The target was the large ribosomal subunit protein bL12 C-terminal domain-containing protein from Streptomyces.

Target sequence: MPDKYVLLVCDEVPHDVVLTDIGVRVLEVVQVVRRLTDLSLWRSKVLATQSPSLILVGVPQEDAEAAVTALREVGAQAEAREQPEPGFPSH

Starting minibinder: SNGGGDEAEDALMIALFRRWFEEEFGERPSEEDARRVYRRALAEEEEPDDDEALRRAYRRFLAERAAR

Co-folded model of the target and the binder:
């Protein structure tokens, strides 16, 4: 039963995922970045080896949290950060 | 062994390449074979930032090896 206001629940704030430290398991982290971003191997290596780097930009919170978890599982440090309201702030 | 200005970057890419193909094909290429394939992809594809370029180069290498 669709309700307009239920479908308009705007508590989905897009998130960024920042890789703050690649750690020591560099190869594993690059492979995780490649899976998360769908970038080529070379581009994923470039992105993961920058410091610090935005791995994902403007993704749903669920995806951002999963990405941070995956990066931490291979020894990296990462954060999920709410985006400031891009585009359409109140008023 | 290695002879280039990008030695450290090549080594990381070669290691990643070896892991990727082990996962894809069930067999990890030797460092020498992986380096050969990687350098061939760089020579034939001026910007080998596409996974298909690497995959294409590796398939070619396997076909050449099987033809011996």
């Amino acid at each position: 039963m669709p309700d307009k206001y239920v479908l308009l629940v705007c508590d989905e704030v897009p998130h960024d995922v920042v890789l703050t430290d690649i750690g020591v398991r560099v190869l594993e982290v690059v492979q995780v970045v490649r899976r998360l971003t769908d970038l080529s191997l070379w581009r994923s290596k470039v992105l993961a080896t920058q410091s610090p780097s935005l791995i994902l930009v403007g993704v749903p919170q669920e995806d951002a949290e999963a990405a941070v978890t995956a990066l931490r599982e291979v020894g990296a440090q990462a954060e999920a950060r709410e985006q400031p309201e891009p585009g359409f702030p109140s008023h | 062994s290695n002879g280039g200005g990008d030695e450290a970057e090549d080594a990381l890419m070669i290691a990643l390449f070896r892991r990727w193909f082990e996962e894809e094909f069930g067999e990890r290429p030797s460092e020498e074979d992986a380096r050969r394939v990687y350098r061939r992809a760089l020579a034939e594809e001026e910007e080998p930032d596409d996974d298909e370029a690497l995959r294409r180069a590796y398939r070619r290498f396997l076909a050449e090896r099987a033809a011996r």

All structures and binding changes here were computed from modelled interfaces, not measured.

The first step was Arg19→Gly in the binder's first helix, where arginine lay against target Leu27 and formed a salt bridge with Glu28. The takeaway: predicted binding deteriorated. Glycine kept neither contact and, being flexible, may also have loosened the helix. The starting sequence remained the working design.

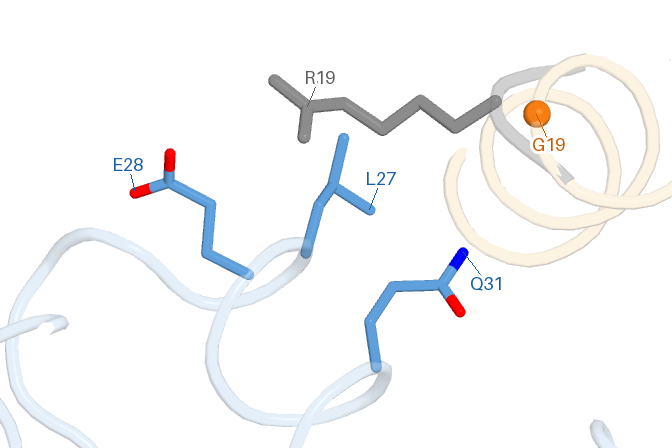
Arg19→Gly near target Leu27, Glu28 and Gln31, with the old side chain gray, the new orange and target residues blue. Here and below, any dashes link polar atoms that lie close in one sampled model; the text follows the consensus of the predictions, so the two can differ.

Next came Glu23→Asp with Asp51→Glu. Glu23 only grazed target Gln31, while Asp51, in helix 3, paired with target Arg34, touched Ser40 and hydrogen-bonded to the Leu41 backbone. In this variant, the predicted interaction was greatly weakened, and no reliable pose emerged. Glutamate's extra length may have misplaced the charge at 51, though neither mutation was tested alone.

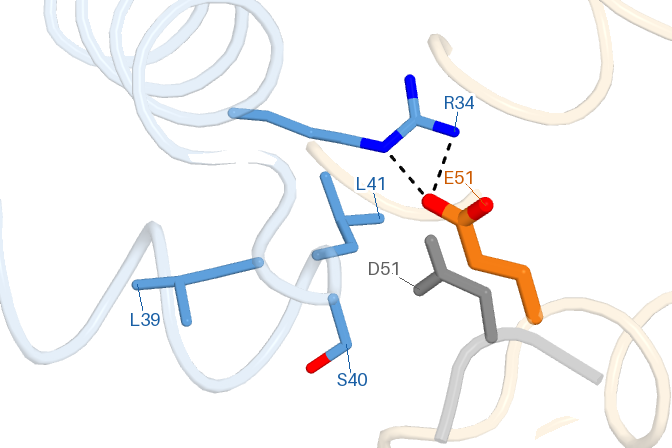
Asp51→Glu beside target Arg34, Leu39, Ser40 and Leu41.

Asp49→Ser changed a loop residue that made a backbone hydrogen bond to target Ser40, rested on Trp42 and formed a salt bridge with Arg43. With serine in the binder, predicted affinity fell. Only the salt bridge disappeared. That may have mattered here, but one substitution could not establish that the position needed a charge.

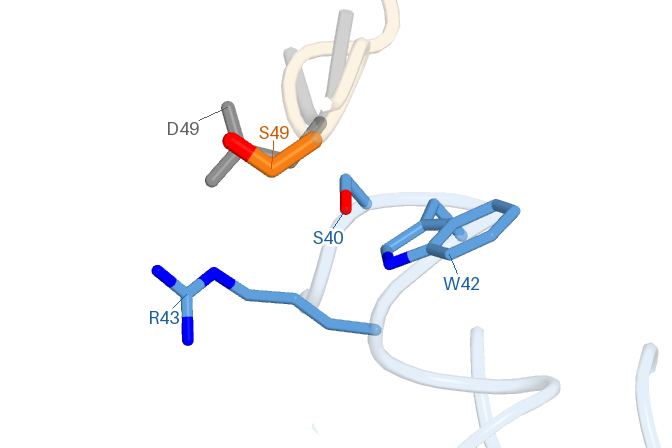
Asp49→Ser beside target Ser40, Trp42 and Arg43.

Leu12→Pro was paired with Leu54→Phe. Leu12, in helix 1, nestled against target Val26, Leu27 and Lys45; Leu54, in helix 3, had no stable contact. The upshot was that predicted binding deteriorated sharply. The binder could not be placed confidently, plausibly because proline disrupts helices, although the bulkier residue at 54 may have contributed.

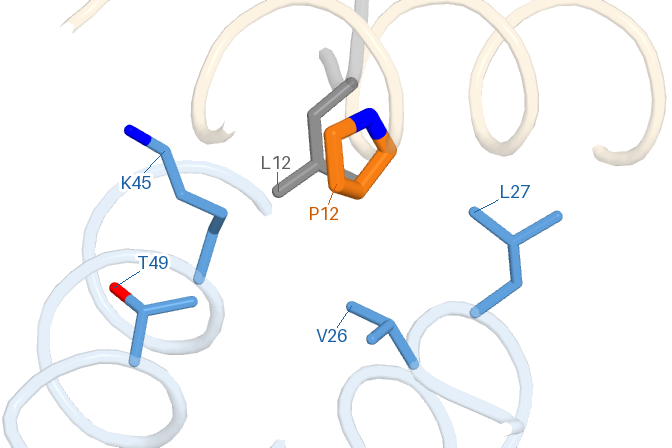
Leu12→Pro near target Val26, Leu27, Lys45 and Thr49.

Pro48→Phe and Asp51→Leu replaced a loop proline that brushed target Trp42 and the aspartate that engaged target Arg34, Ser40 and Leu41. The modelled interaction was much weaker in this variant, with no dependable pose. Leucine can make neither of aspartate's polar side-chain contacts, and losing proline may have relaxed the loop.

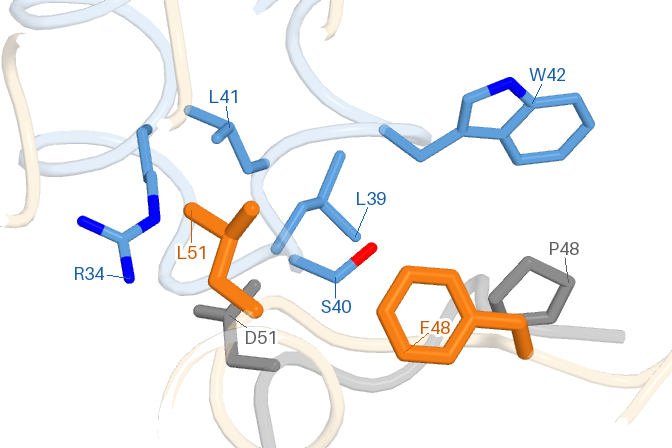
Asp51→Leu and Pro48→Phe, overlaid on the working design's pose, near target Arg34, Ser40, Leu41 and Trp42.

Pro29→Ala, in a loop, and Ala34→Gly, in helix 2, involved residues with no lasting hold on the target. When both went into the binder, predicted affinity fell steeply, and the pose became uncertain. Contacts did not explain this; both mutations add backbone freedom and might have destabilized the fold.

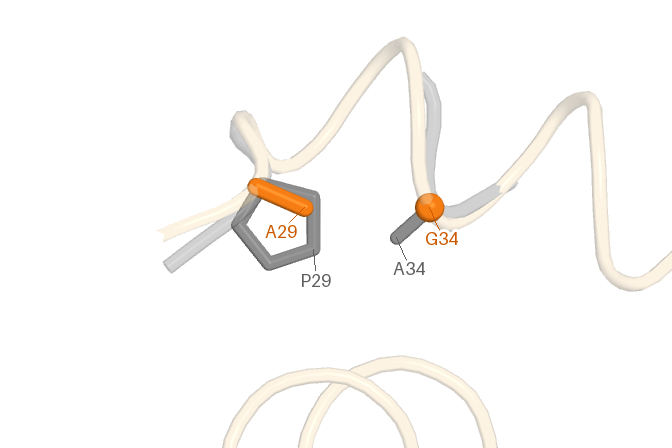
Pro29→Ala and Ala34→Gly, with no target residue close enough to show.

Another step combined Leu12→Glu with Asp49→Ser. Leu12 sat against target Val26, Leu27 and Lys45, and Asp49 met target Ser40, Trp42 and Arg43. The result: predicted binding deteriorated greatly, leaving no trustworthy pose. Serine alone had cost less, suggesting that a charge at 12 suited the largely nonpolar patch poorly.

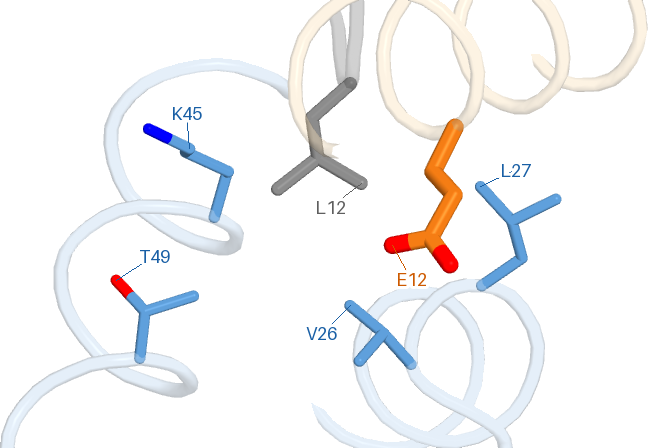
Leu12→Glu near target Val26, Leu27, Lys45 and Thr49.

Asp49→Glu and Asp51→Asn altered the salt-bridge partners of target Arg43 and Arg34, respectively. In this variant, the predicted interaction was weakened. Glu49 retained only its bridge, whereas Asn51 lost its bridge but still met target Ser40 and Leu41. Binder Leu16 also left target Leu41. New contacts, from binder Glu9 to target Trp42 and binder Glu23 to target Arg34 and Arg35, apparently did not compensate.

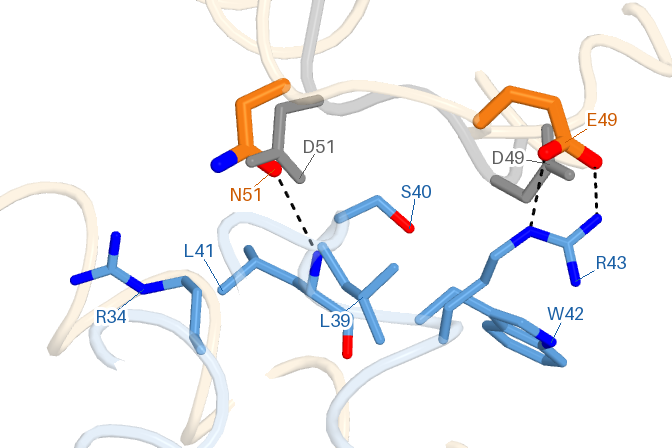
Asp49→Glu and Asp51→Asn near target Arg34, Ser40, Leu41, Trp42 and Arg43.

Phe21→Leu shrank a helix 1 residue that had no consistent target contact. With leucine in place, predicted affinity rose. Leu21 made no steady contact either, but binder Arg19 gained a hydrogen bond to target Gln31 and binder Pro48 settled on target Trp42, while binder Leu12 left target Leu27. Internal repacking may have adjusted the binding face. This became the working design.

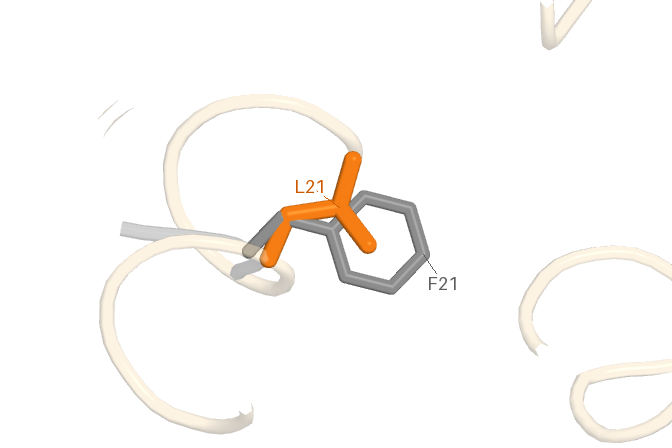
Phe21→Leu, with no target residue close enough to show.

Asp49→Pro revisited the loop position touching target Ser40, Trp42 and Arg43. The takeaway: predicted binding held about steady, and the mutation was not kept. Proline merely grazed target Trp42, so the salt bridge appeared dispensable. Perhaps its rigidity offset the lost contacts in a way serine could not.

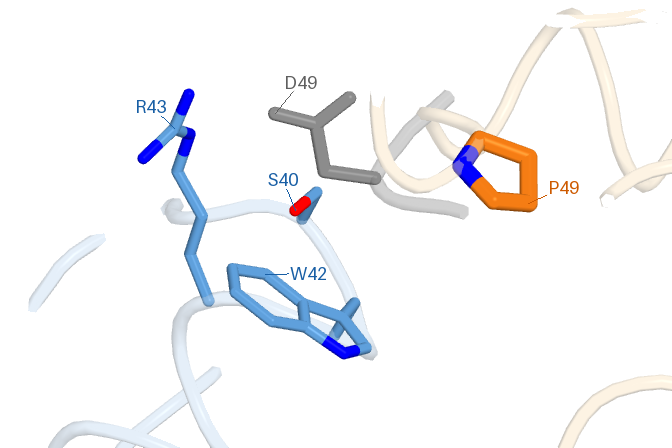
Asp49→Pro beside target Ser40, Trp42 and Arg43.

Phe17→Leu replaced a helix 1 ring resting on target Leu41. In the leucine variant, the computed interaction was weakened. The smaller side chain scarcely reached Leu41, and binder Asp49 lost target Trp42. The ring's reach was probably useful here.

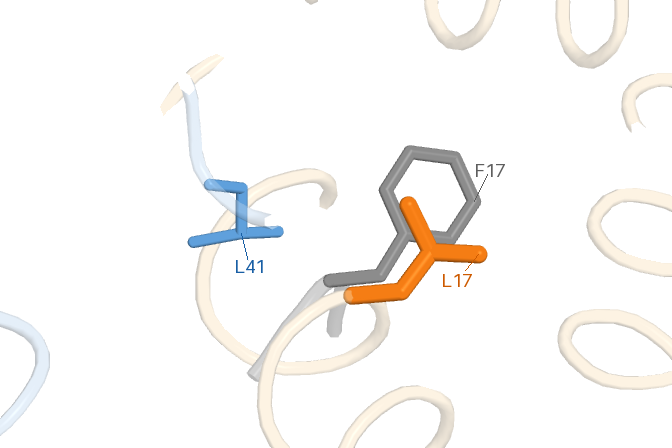
Phe17→Leu beside target Leu41.

Glu9→Tyr came with Met13→Leu. Glu9, in a loop, formed a salt bridge with target Lys45, and Met13, in helix 1, spanned target Leu41, Trp42 and Lys45. With both introduced, predicted affinity dropped sharply. Tyrosine found no stable partner, and leucine kept only Trp42. Flexible methionine may have fitted better than branched leucine, but the lost bridge could also have mattered.

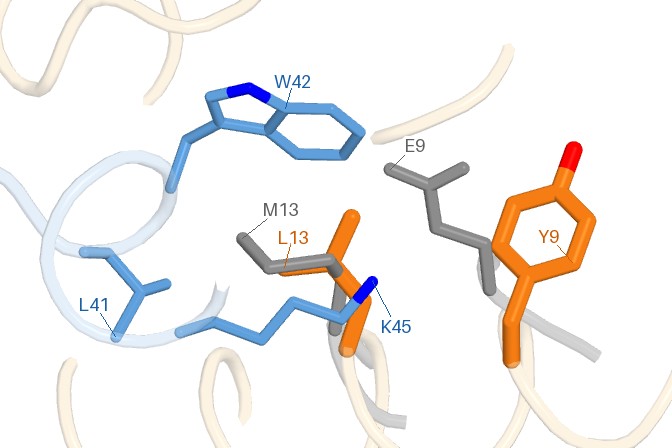
Met13→Leu and Glu9→Tyr near target Leu41, Trp42 and Lys45.

Glu9→Gly and Asp49→Leu removed two loop acids, the partners of target Lys45 and Arg43. The outcome for this pair: predicted binding deteriorated. Glycine had no lasting contact, and leucine only brushed target Trp42. Since proline had shed the same contacts at 49 harmlessly, the cost may have come from position 9 or from leucine's effect on the loop.

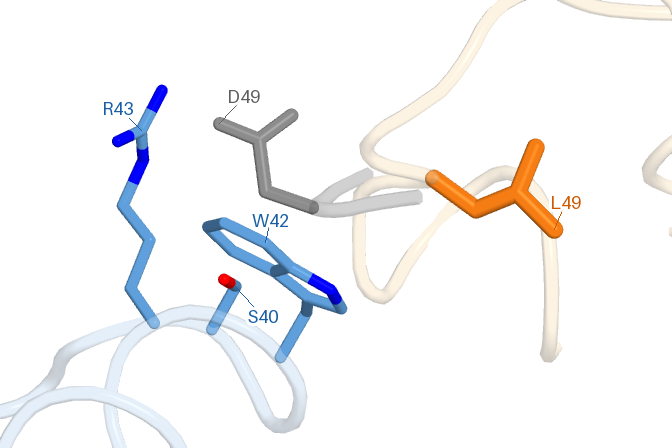
Asp49→Leu beside target Ser40, Trp42 and Arg43.

Glu9→Tyr was then paired with Leu16→Phe. Glu9 bridged to target Lys45, while Leu16, in helix 1, sat among target Leu27, Val30, Leu41 and Lys45. The predicted interaction was greatly weakened in this variant, with no convincing pose. A ring may have overfilled that hydrophobic site, though its effect could not be separated from the tyrosine's.

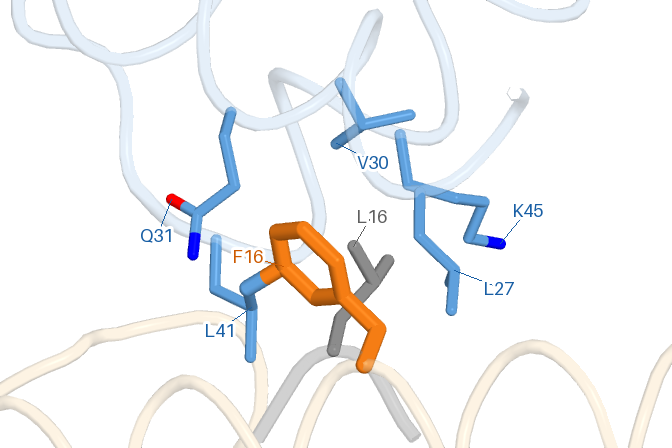
Leu16→Phe among target Leu27, Val30, Gln31, Leu41 and Lys45.

Tyr38→Leu and Leu42→Phe changed two helix 2 residues without stable target contacts. When they entered the binder, predicted affinity rose. Binder Phe42 reached target Trp42, and binder Leu12 regained target Leu27, although binder Met13, Pro48 and Asp49 stopped packing against target Lys45, Trp42 and Arg43, respectively. The new aromatic contact was a plausible cause, as was repacking around position 38. Both mutations joined the working design.

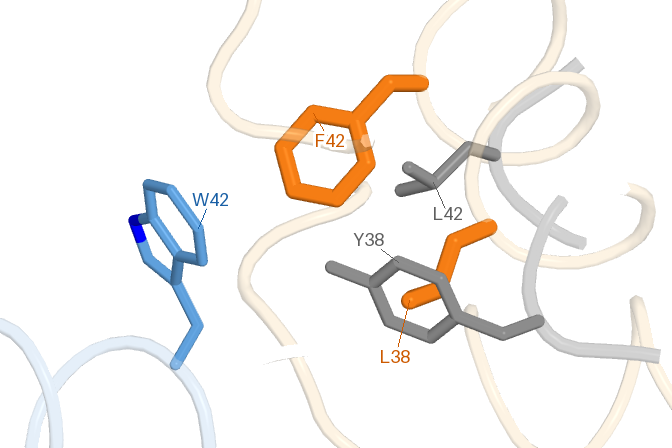
Leu42→Phe and Tyr38→Leu, shown with target Trp42.

Phe17→Asp accompanied Asp49→Ser. Phe17 leaned on target Leu41, and Asp49 now contacted target Ser40 and Trp42. The upshot: predicted binding deteriorated severely, and no pose was reliable. Putting a charge against a hydrophobic leucine was probably costly, and serine had already been unfavorable in the starting design.

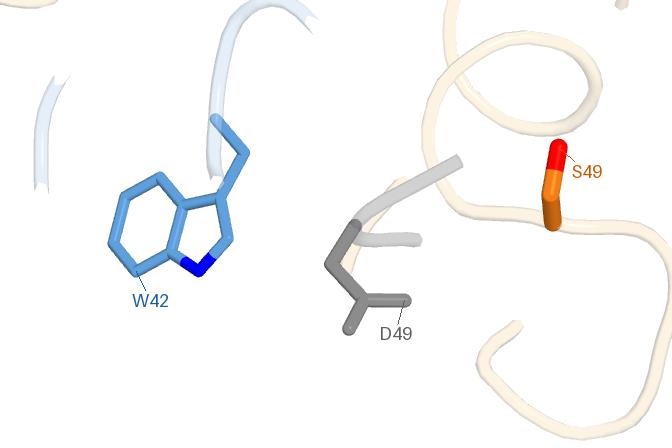
Asp49→Ser, overlaid on the working design's pose, near target Trp42.

Trp20→Phe was combined with Asp49→Pro. Trp20, in helix 1, touched target Leu41, while Asp49 met target Ser40 and Trp42. In this variant, the predicted interaction was strengthened. Phe20 lay against both target Arg34 and Leu41, while Pro49 only skimmed target Trp42. Binder Pro48 and Leu54 gained contacts with target Trp42 and Leu41, respectively, though binder Arg55 approached the like-charged target Arg34. Proline's earlier neutrality pointed toward the smaller ring allowing a closer fit, but the background had changed, so credit remained uncertain. Both were carried forward.

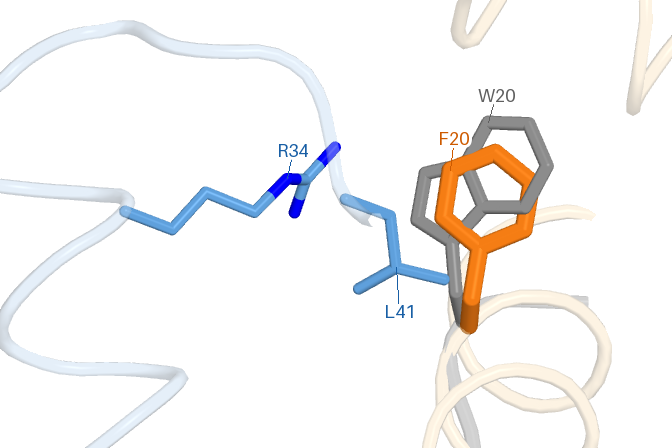
Trp20→Phe beside target Arg34 and Leu41.

Asp50→Asn and Asp51→Ile changed a loop residue that grazed target Ser40 and its neighbor, which still engaged target Arg34, Ser40 and Leu41. With these in the binder, predicted affinity fell greatly, and the pose was unresolved. Losing the polar contacts of Asp51 seemed the likelier cause, though it was not isolated.

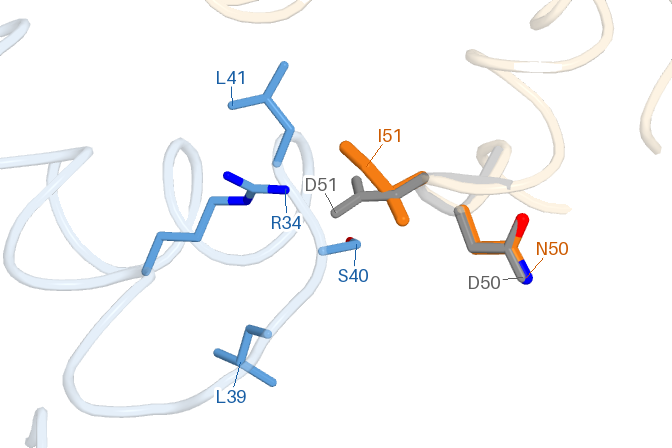
Asp51→Ile and Asp50→Asn, overlaid on the working design's pose, near target Arg34, Leu39, Ser40 and Leu41.

The best design carried Trp20→Phe, Phe21→Leu, Tyr38→Leu, Leu42→Phe and Asp49→Pro. It was predicted to bind far better than the start, with a confidently modelled interface.

Final sequence: SNGGGDEAEDALMIALFRRFLEEEFGERPSEEDARRVLRRAFAEEEEPPDDEALRRAYRRFLAERAAR

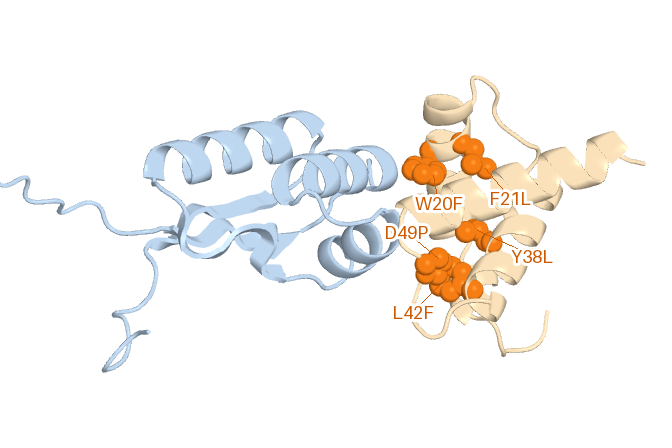
The final complex, with the target pale blue, the binder pale orange and the mutated side chains as orange spheres.

The predictions favored a hydrophobic face on binder helix 1: Leu12, Ala15 and Leu16 around target Leu27, with flexible Met13 and aromatic Phe17 and Phe20 against target Leu41. Binder Leu54 added to that patch, while binder Phe42 and Pro48 met target Trp42. Complementary charges bordered this surface, with binder Arg19, Asp10 and Asp51 pairing with target Glu28, Lys45 and Arg34, respectively. Every variant replacing Asp51 fared worse, although each carried a second mutation. Binder position 49 accepted aspartate or proline, and leucine at 21 apparently helped indirectly.

The predictions disfavored glycine at binder position 19, leucine at 17 and serine at 49. Paired mutations argued more tentatively against proline at 12, acids at 12 or 17, branching at 13, extra bulk at 16, losing the acid at 9, and added flexibility at 29 and 34.